Side-chain replacements in a nanobody directed at SdhE

The site on FAD assembly factor SdhE from Pseudomonadota posed a problem of mixed chemistry. An acidic loop led into a helix rich in lysine and arginine, and a neighbouring helix carried small, aliphatic and polar residues. A binder had to cover the nonpolar surface while accommodating charges of both signs.

Target sequence: METSAMAPDKELIDERALSKLKWRCRRGLLENDIFIERFFRRFESNLTVGQGQGLSALMELSDKDLLDLHLERKSLAQVIAGAQVSVDLDRDDVREVLCMLKKPLER

Starting nanobody (VHH) sequence: DVQLVESGGGLVQPGGSLRLSCAASGFSFGLYNMGWFRQAPGKEREFIGAITGSGGKTYYAVSEKGRFTISRDNSKNTLYLQMNSLRPEDTAVYYCAAVLIGMKISGGIDVDYWGQGTLVTVSS

Predicted structure:
């Protein structure tokens, strides 16, 4: 018997998992950390499980590839074609989160 | 009130098959990589394999390639282990484990949650 009407990936991330995810997403390259910090500032209160999965997949990228995506020096397709990561990035949740990461702060 | 509860263990003849389940509750299942470990009598716990939070990628210990298949159903908060061509040396208590996505599960050190285990006995 199904106990939920909502797809699992649409549920909000619980606070414990969110805290762990924020801590684990910190990078050694300041430019990437700026994008990631802005992302959590804007979206953390409404972050879904699916969005957390997409974010985690992007965090498998090298600092260089991630920065190239953040700065739009490479498309996601270009990174996928050249990537040496073990995680599948050709996914709608990854594309959604990448758009959220690139979104500039608004007043 | 996090729980991981394994089931499906039992006695099976060599060459047989068995499917283990791990029912999860109390946490955002899709944000956790899930894995299976086992511990044979008198041996250390050993990593069998893992599956990513989304279910898109699986990883297996080299020794277990080809006989065991890990899967998950996030709509049911359940992790599975399909074991084929079972041998007496597969006799062990089997545990499921969870770690937040982005962390390594194979060493067991960063595991956030462990199940209680289910016994599998392979004997003629």
């Amino acid at each position: 018997m199904e106990t939920s009407a909502m797809a699992p990936d649409k549920e909000l991330i619980d606070e414990r998992a969110l805290s762990k995810l924020k801590w684990r997403c910190r990078r050694g390259l300041l430019e990437n950390d700026i994008f990631i910090e802005r992302f959590f500032r804007r979206f953390e209160s409404n972050l879904t499980v699916g969005q957390g999965q997409g974010l985690s997949a992007l965090m498998e990228l090298s600092d260089k590839d991630l920065l190239d995506l953040h700065l739009e020096r490479k498309s996601l397709a270009q990174v996928i074609a050249g990537a040496q990561v073990s995680v599948d990035l050709d996914r709608d949740d990854v594309r959604e989160v990448l758009c959220m990461l690139k979104k500039p702060l608004e007043r | 009130d996090v729980q991981l509860v394994e089931s499906g263990g039992g006695l099976v003849q060599p060459g047989g098959s068995l499917r283990l389940s791990c029912a999860a509750s109390g946490f955002s299942f899709g944000l956790y990589n899930m894995g299976w470990f086992r511990q044979a009598p008198g041996k250390e716990r050993e990593f069998i394999g893992a599956i990513t939070g989304s279910g898109g990628k699986t990883y297996y210990a080299v020794s277990e390639k080809g006989r065991f298949t890990i899967s998950r159903d996030n709509s049911k908060n359940t992790l599975y282990l399909q074991m084929n061509s079972l041998r007496p040396e597969d006799t062990a208590v089997y545990y499921c484990a969870a770690v937040l996505i982005g962390m390594k599960i194979s060493g067991g050190i960063d595991v956030d949650y462990w199940g209680q285990g289910t016994l599998v006995t392979v004997s003629s």

All structures and binding effects described here were predicted by computation, and none was measured. Residues were numbered sequentially along each chain, not by an antibody scheme. Each round applied replacements to the best binder so far, called the template, and was judged against it.

In the starting model, CDR1 residues S28 and G30 hydrogen-bonded to target D14 and Q53, respectively, and L31 lay against target I13 and G52. In CDR3, L100 covered target A17, K20, L21 and R24, while D112 and Y113 engaged target K20 and R16.

1. Y32I+M103W weakened predicted binding. In the template, Y32 of CDR1 grazed target A17 and K20, and M103 of CDR3 rested against target R24. The variant could not be placed reliably on the target. A rigid indole may have fitted beside the arginine less easily than flexible methionine, but the two replacements were not tested separately.

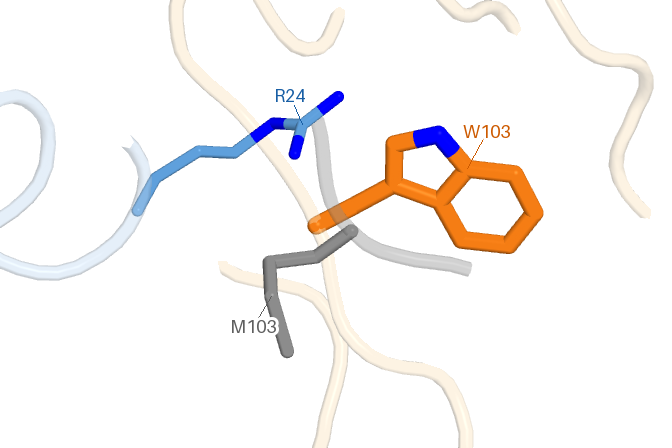
M103W is shown beside target R24, with the old side chain in gray, the new one in orange and the target in blue. Only one of the repeated predictions is pictured each time, with dashes for its possible hydrogen bonds; the discussion ignores those that don't recur across predictions.

2. S28N+D112E increased predicted affinity, and the variant became the template. Binder S28 had directed its hydrogen bonds at target D14, whereas N28 bonded to the backbone of both L12 and D14 and lay against target I13 and V49. Binder E112 kept the salt bridge to target K20, packed against that lysine and added a bridge to target R16. Each longer side chain reached more of the target, so either could have supplied the gain.

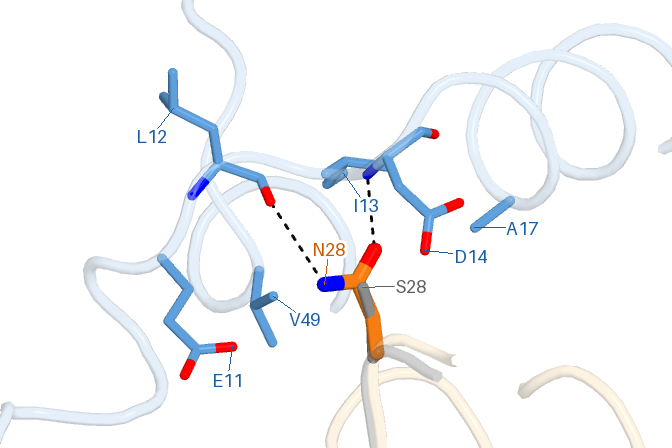
S28N is shown with target E11, L12, I13, D14 and V49.

3. With Y113E, predicted binding was much weaker. Binder Y113 had both hydrogen-bonded to target R16 and lain against it, and no dependable binding mode emerged for the variant. Although glutamate complements arginine in charge, it probably could not replace the reach and flat surface of the ring.

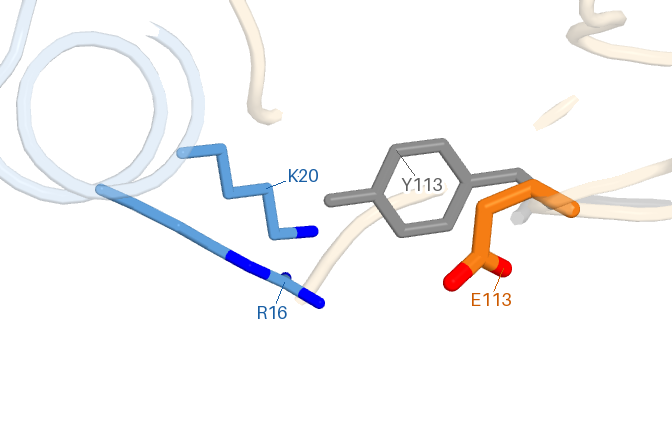
Y113E is overlaid on the template's pose near target R16 and K20.

4. N28T was predicted to be strongly deleterious. Binder N28 had linked the backbone of target L12 and D14, and the variant's position was uncertain. Threonine is shorter and branched, and its hydroxyl may have been unable to reproduce the bonds of an amide.

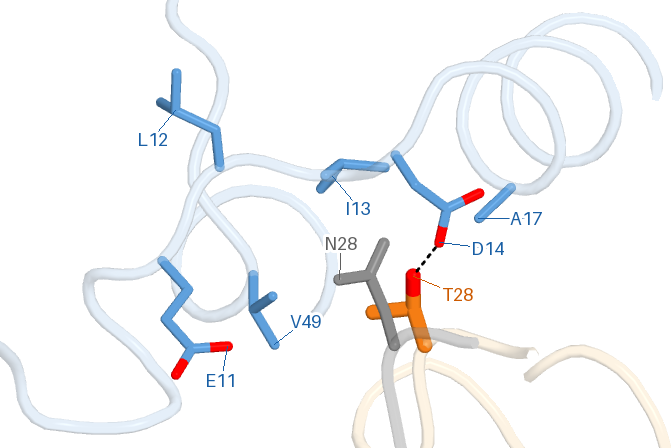
N28T appears beside the target loop from E11 to D14.

5. Predicted affinity decreased with V99A+I101F, both in CDR3. Position 99 made no consistent target contact in either form. Binder I101 had touched target Q53 and S56, and F101 also reached I13, A17, L21 and G52. However, the binder shifted: L31 and L100 gained backbone bonds to target Q53, but G30 lost its own, and N28 lost its contacts with target D14 and V49. The extra packing may have come at the expense of CDR1 alignment.

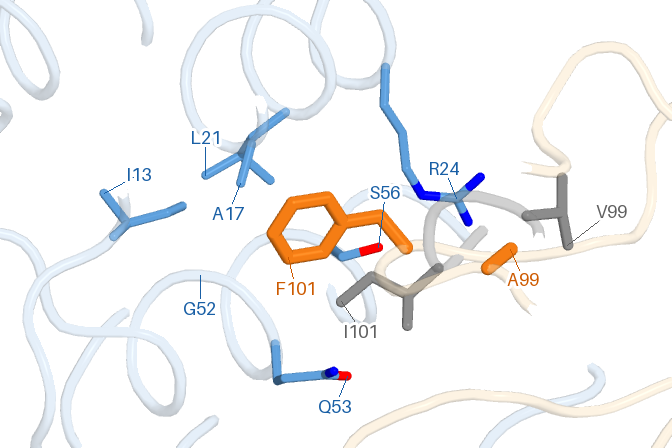
V99A+I101F is shown with target I13, A17, L21, G52, Q53 and S56.

6. The Y32A+K57V variant was predicted to bind far more weakly. Binder Y32 had only brushed target K20, while K57 of CDR2 had hydrogen-bonded to the backbone of target S86. No reliable complex was obtained. Valine has no side-chain donor, and removing the tyrosine ring might have loosened the binder's loops, but neither effect was isolated.

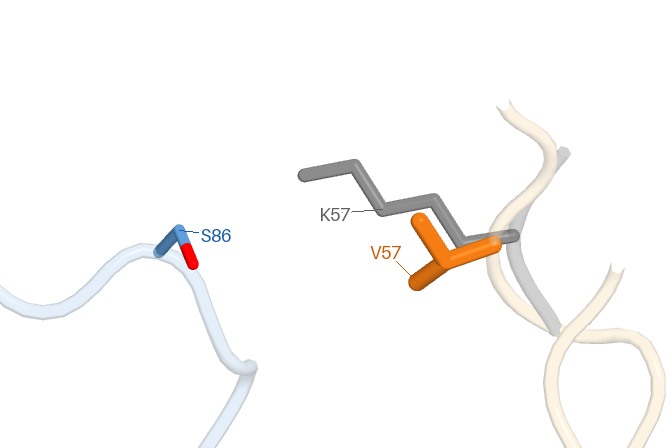
K57V is superimposed on the template's pose beside target S86.

7. E112R sharply decreased predicted affinity. The binder's glutamate had formed salt bridges with target R16 and K20, and the variant had no well-defined placement. Reversing the charge presumably turned attraction to this basic helix into repulsion.

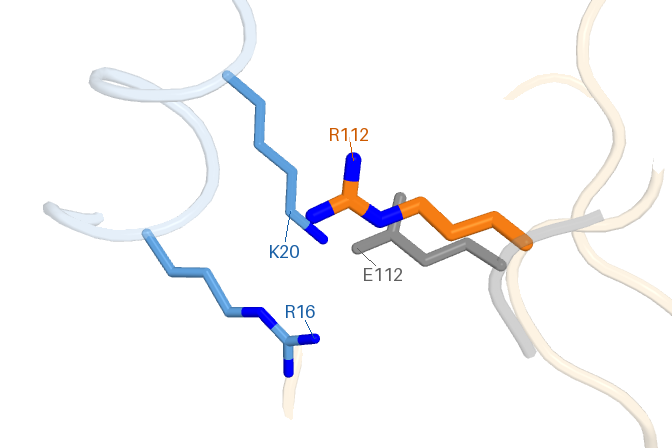
E112R is overlaid on the template's pose with target R16 and K20.

8. Y32V+K57R was predicted to be deleterious. The replacements affected the marginal contact of binder Y32 with target K20 and the bond from binder K57 to target S86, and the resulting pose was unreliable. Arginine preserved the charge and the ability to donate hydrogen bonds, which hinted at a structural role for the tyrosine. The contacts did not settle the cause.

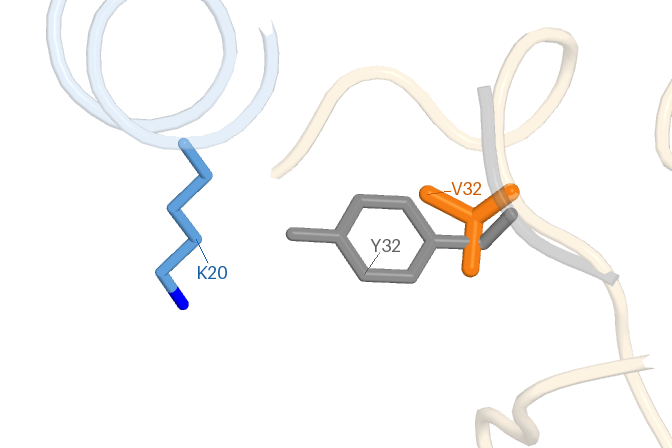
Y32V is shown near target K20, laid onto the template's pose.

9. Y113D made predicted binding much weaker. It removed the binder ring and hydroxyl that had met target R16, and left no trustworthy model of the complex. Together with round 3, this suggested that a negative charge was no substitute for tyrosine here, even though one suited the adjacent position.

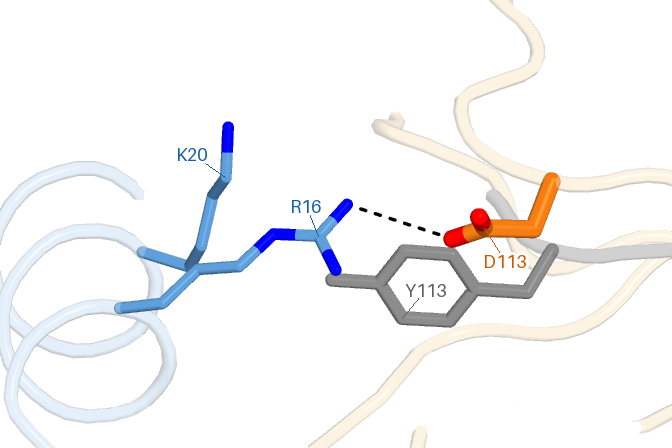
Y113D appears with target R16 and K20.

10. The modelled interface deteriorated greatly with G30A+L31F. Binder G30 had made a backbone hydrogen bond to target Q53, and L31 had nestled among target I13, V49 and G52. The variant could not be positioned with confidence. Both replacements added bulk where CDR1 approached the helix closely, so crowding by either was plausible.

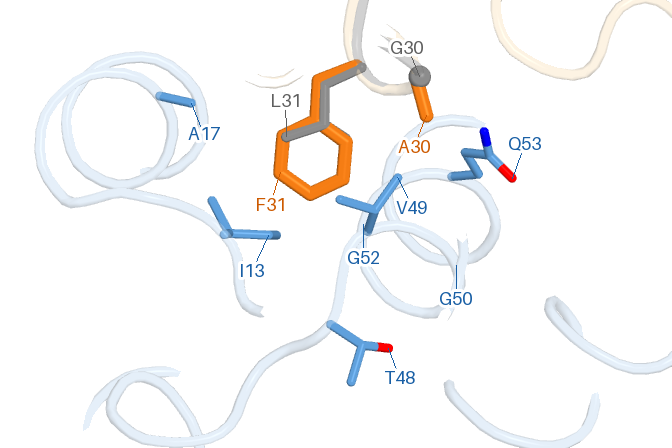
G30A+L31F is overlaid on the template's pose near target I13, V49, G52 and Q53.

11. L100W greatly increased predicted affinity and was carried forward. In the template, binder L100 had contacted only target K20, whereas W100 covered A17, K20 and L21. The broad indole probably suited the nonpolar surface formed by alanine, leucine and the lysine's methylene groups. Binder N28 also gained a hydrogen bond to target E11, and L31 reached target Q53. The gain came despite lost packing of binder I101, E112 and Y113 against target S56, K20 and R16, respectively.

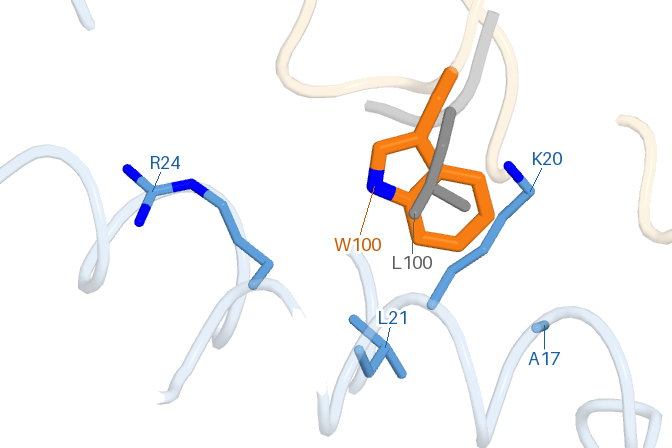
L100W is shown against target A17, K20, L21 and R24.

12. With G30N, the binder was predicted to bind much more weakly. Its glycine had bonded through the backbone to target Q53, and the variant's placement was doubtful. This single replacement supported the inference that position 30 had little room for a side chain, or needed a backbone conformation favored by glycine.

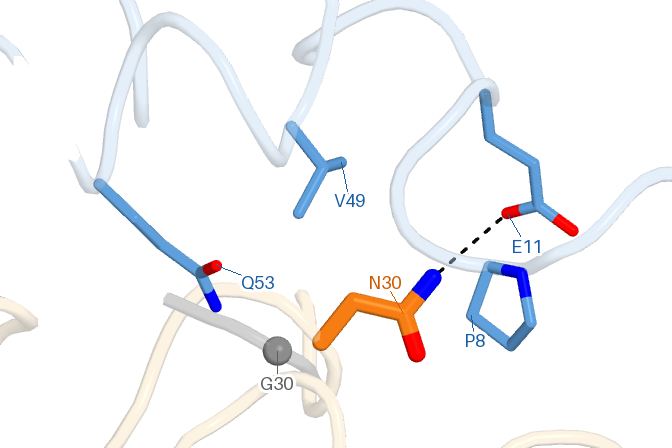
G30N appears with target P8, E11, V49 and Q53.

13. N28S+G102Q caused a large decrease in predicted affinity. Binder S28 retained contact with target V49 but lost the hydrogen bonds to E11, L12 and D14 and the packing against I13. In CDR3, G102 had scarcely reached target E60, whereas Q102 lay against target W23 and bonded to its backbone. The binder moved, bringing its K104 close to the like-charged target R27 and costing binder L31 and I101 their contacts with target Q53. The new contacts apparently did not compensate.

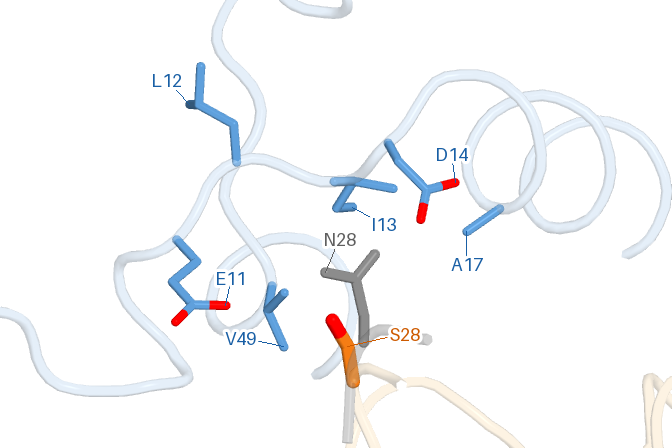
N28S is shown beside target E11, L12, I13, D14 and V49.

14. S54H+I109G was predicted to be beneficial, and both replacements entered the template. In CDR2, S54 had only skimmed target Q53, while H54 packed against Q53 and R91. Position 109 of CDR3 had no persistent target contact before or after, although binder W100 and M103 both gained contact with target R24. The imidazole plausibly filled space that serine left open, but glycine may also have helped CDR3 to settle.

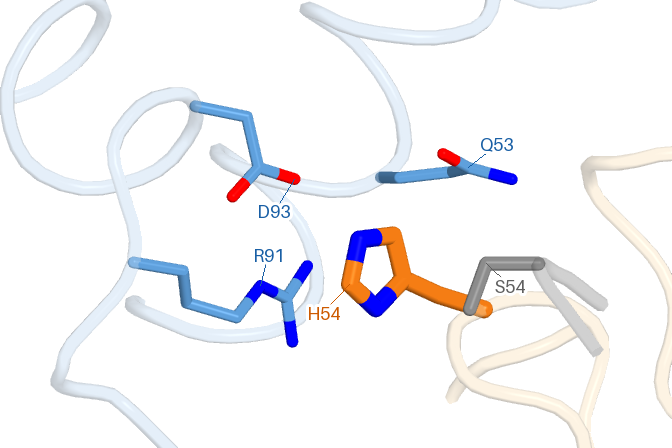
S54H is shown with target Q53, R91 and D93.

15. Predicted binding was far weaker with N28T+W100I. Binder N28 had held the target's acidic loop, and W100 had spanned target A17, K20, L21 and R24. No convincing arrangement was found for the variant. N28T had already been unfavorable alone, so the cost of the smaller side chain at position 100 could not be separated.

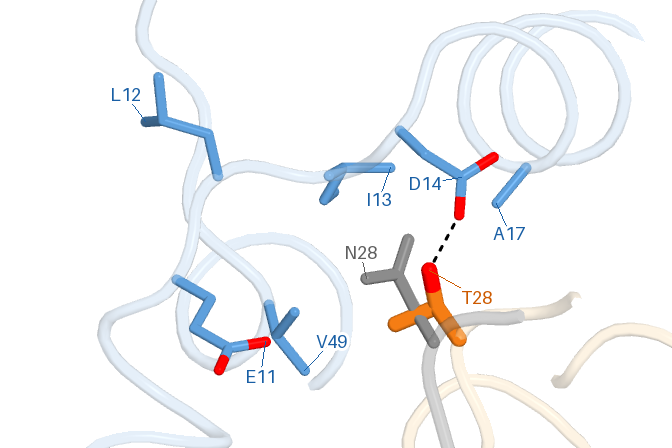
N28T appears among target E11, L12, I13, D14, A17 and V49.

16. The modelled interface deteriorated with N28T+H54S. Binder T28 hydrogen-bonded to target D14 and touched V49, but lacked asparagine's bonds to target E11 and the loop backbone. Binder S54 made only glancing contact with target Q53 and R91, where histidine had packed. A regained bond from binder K57 to the backbone of target S86 seemingly did not offset these losses.

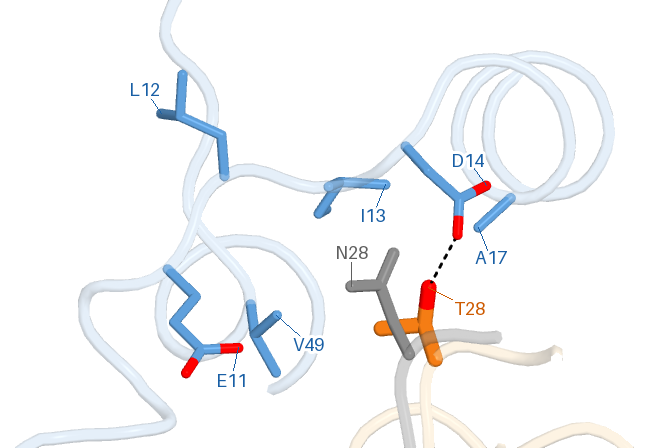
N28T is shown facing target E11 to D14 and V49.

17. E112Y+Y113Q was predicted to be highly deleterious. In this template, binder E112 formed a salt bridge with target K20, while Y113 only lightly touched target R16. The variant's binding mode was unresolved. Loss of the charge pair was a likely contributor, though removal of the ring at position 113 may also have mattered.

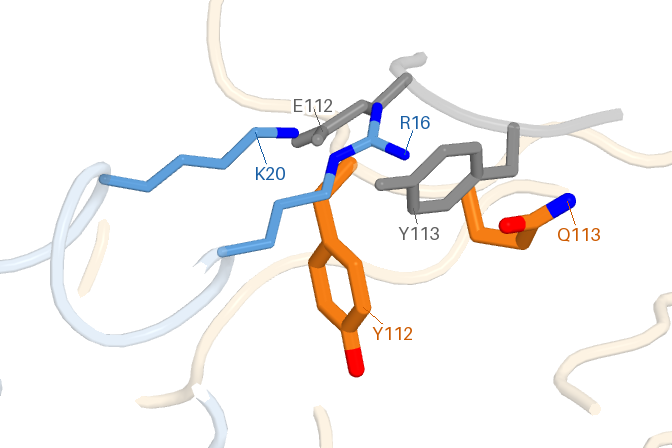
E112Y+Y113Q is shown with target R16 and K20.

18. Predicted affinity decreased steeply with N28E+I101T. Binder N28 had bonded to the target loop and I101 had rested on target Q53, and the variant gave no reliable pose. Glutamate lacks the amide's donor group and would bring negative charge near target E11 and D14, while threonine offers less nonpolar surface. Either could have contributed.

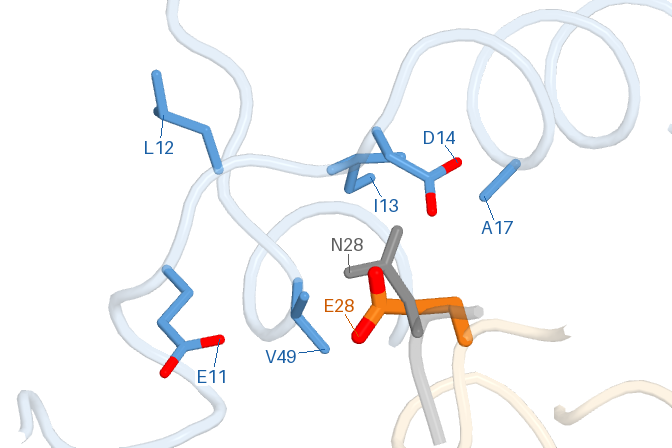
N28E appears beside target E11, L12, I13 and D14.

The best design was the template from round 14, carrying S28N+S54H+L100W+I109G+D112E. It was predicted to bind far more tightly than the starting nanobody, and its interface was modelled with confidence.

Final sequence: DVQLVESGGGLVQPGGSLRLSCAASGFNFGLYNMGWFRQAPGKEREFIGAITGHGGKTYYAVSEKGRFTISRDNSKNTLYLQMNSLRPEDTAVYYCAAVWIGMKISGGGDVEYWGQGTLVTVSS

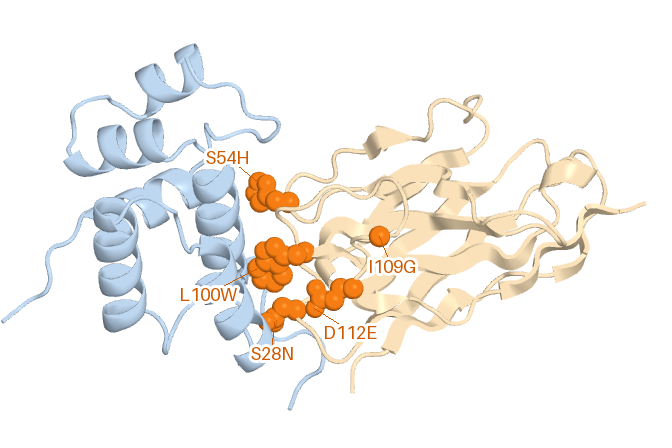
The final complex is shown with the target in pale blue, the binder in pale orange and the side chains that differ from the start as orange spheres.

For this target, the predictions favored a broad aromatic side chain at binder position 100, lying across target A17, K20, L21 and R24; tryptophan there was the only gain traced to a single replacement. In CDR1 they favored asparagine at 28 for hydrogen bonding to the acidic loop, glycine at 30 beside target Q53, and retention of leucine at 31 against target I13, V49 and G52. Along the basic helix, they favored a carboxylate at binder position 112 to pair with target K20 and tyrosine at 113 near target R16. Histidine at 54 added packing against target Q53 and R91, although its predicted benefit was not separated from that of I109G. Nonpolar binder residues I101 and M103 supplied further contact with target Q53 and R24.

The predictions disfavored threonine at binder position 28, a side chain at 30, positive charge at 112 and acids at 113. Paired replacements that removed Y32, or put serine or glutamate at 28, also fared poorly. Additional CDR3 contacts did not strengthen predicted binding when the binder shifted and CDR1 lost its existing hydrogen bonds.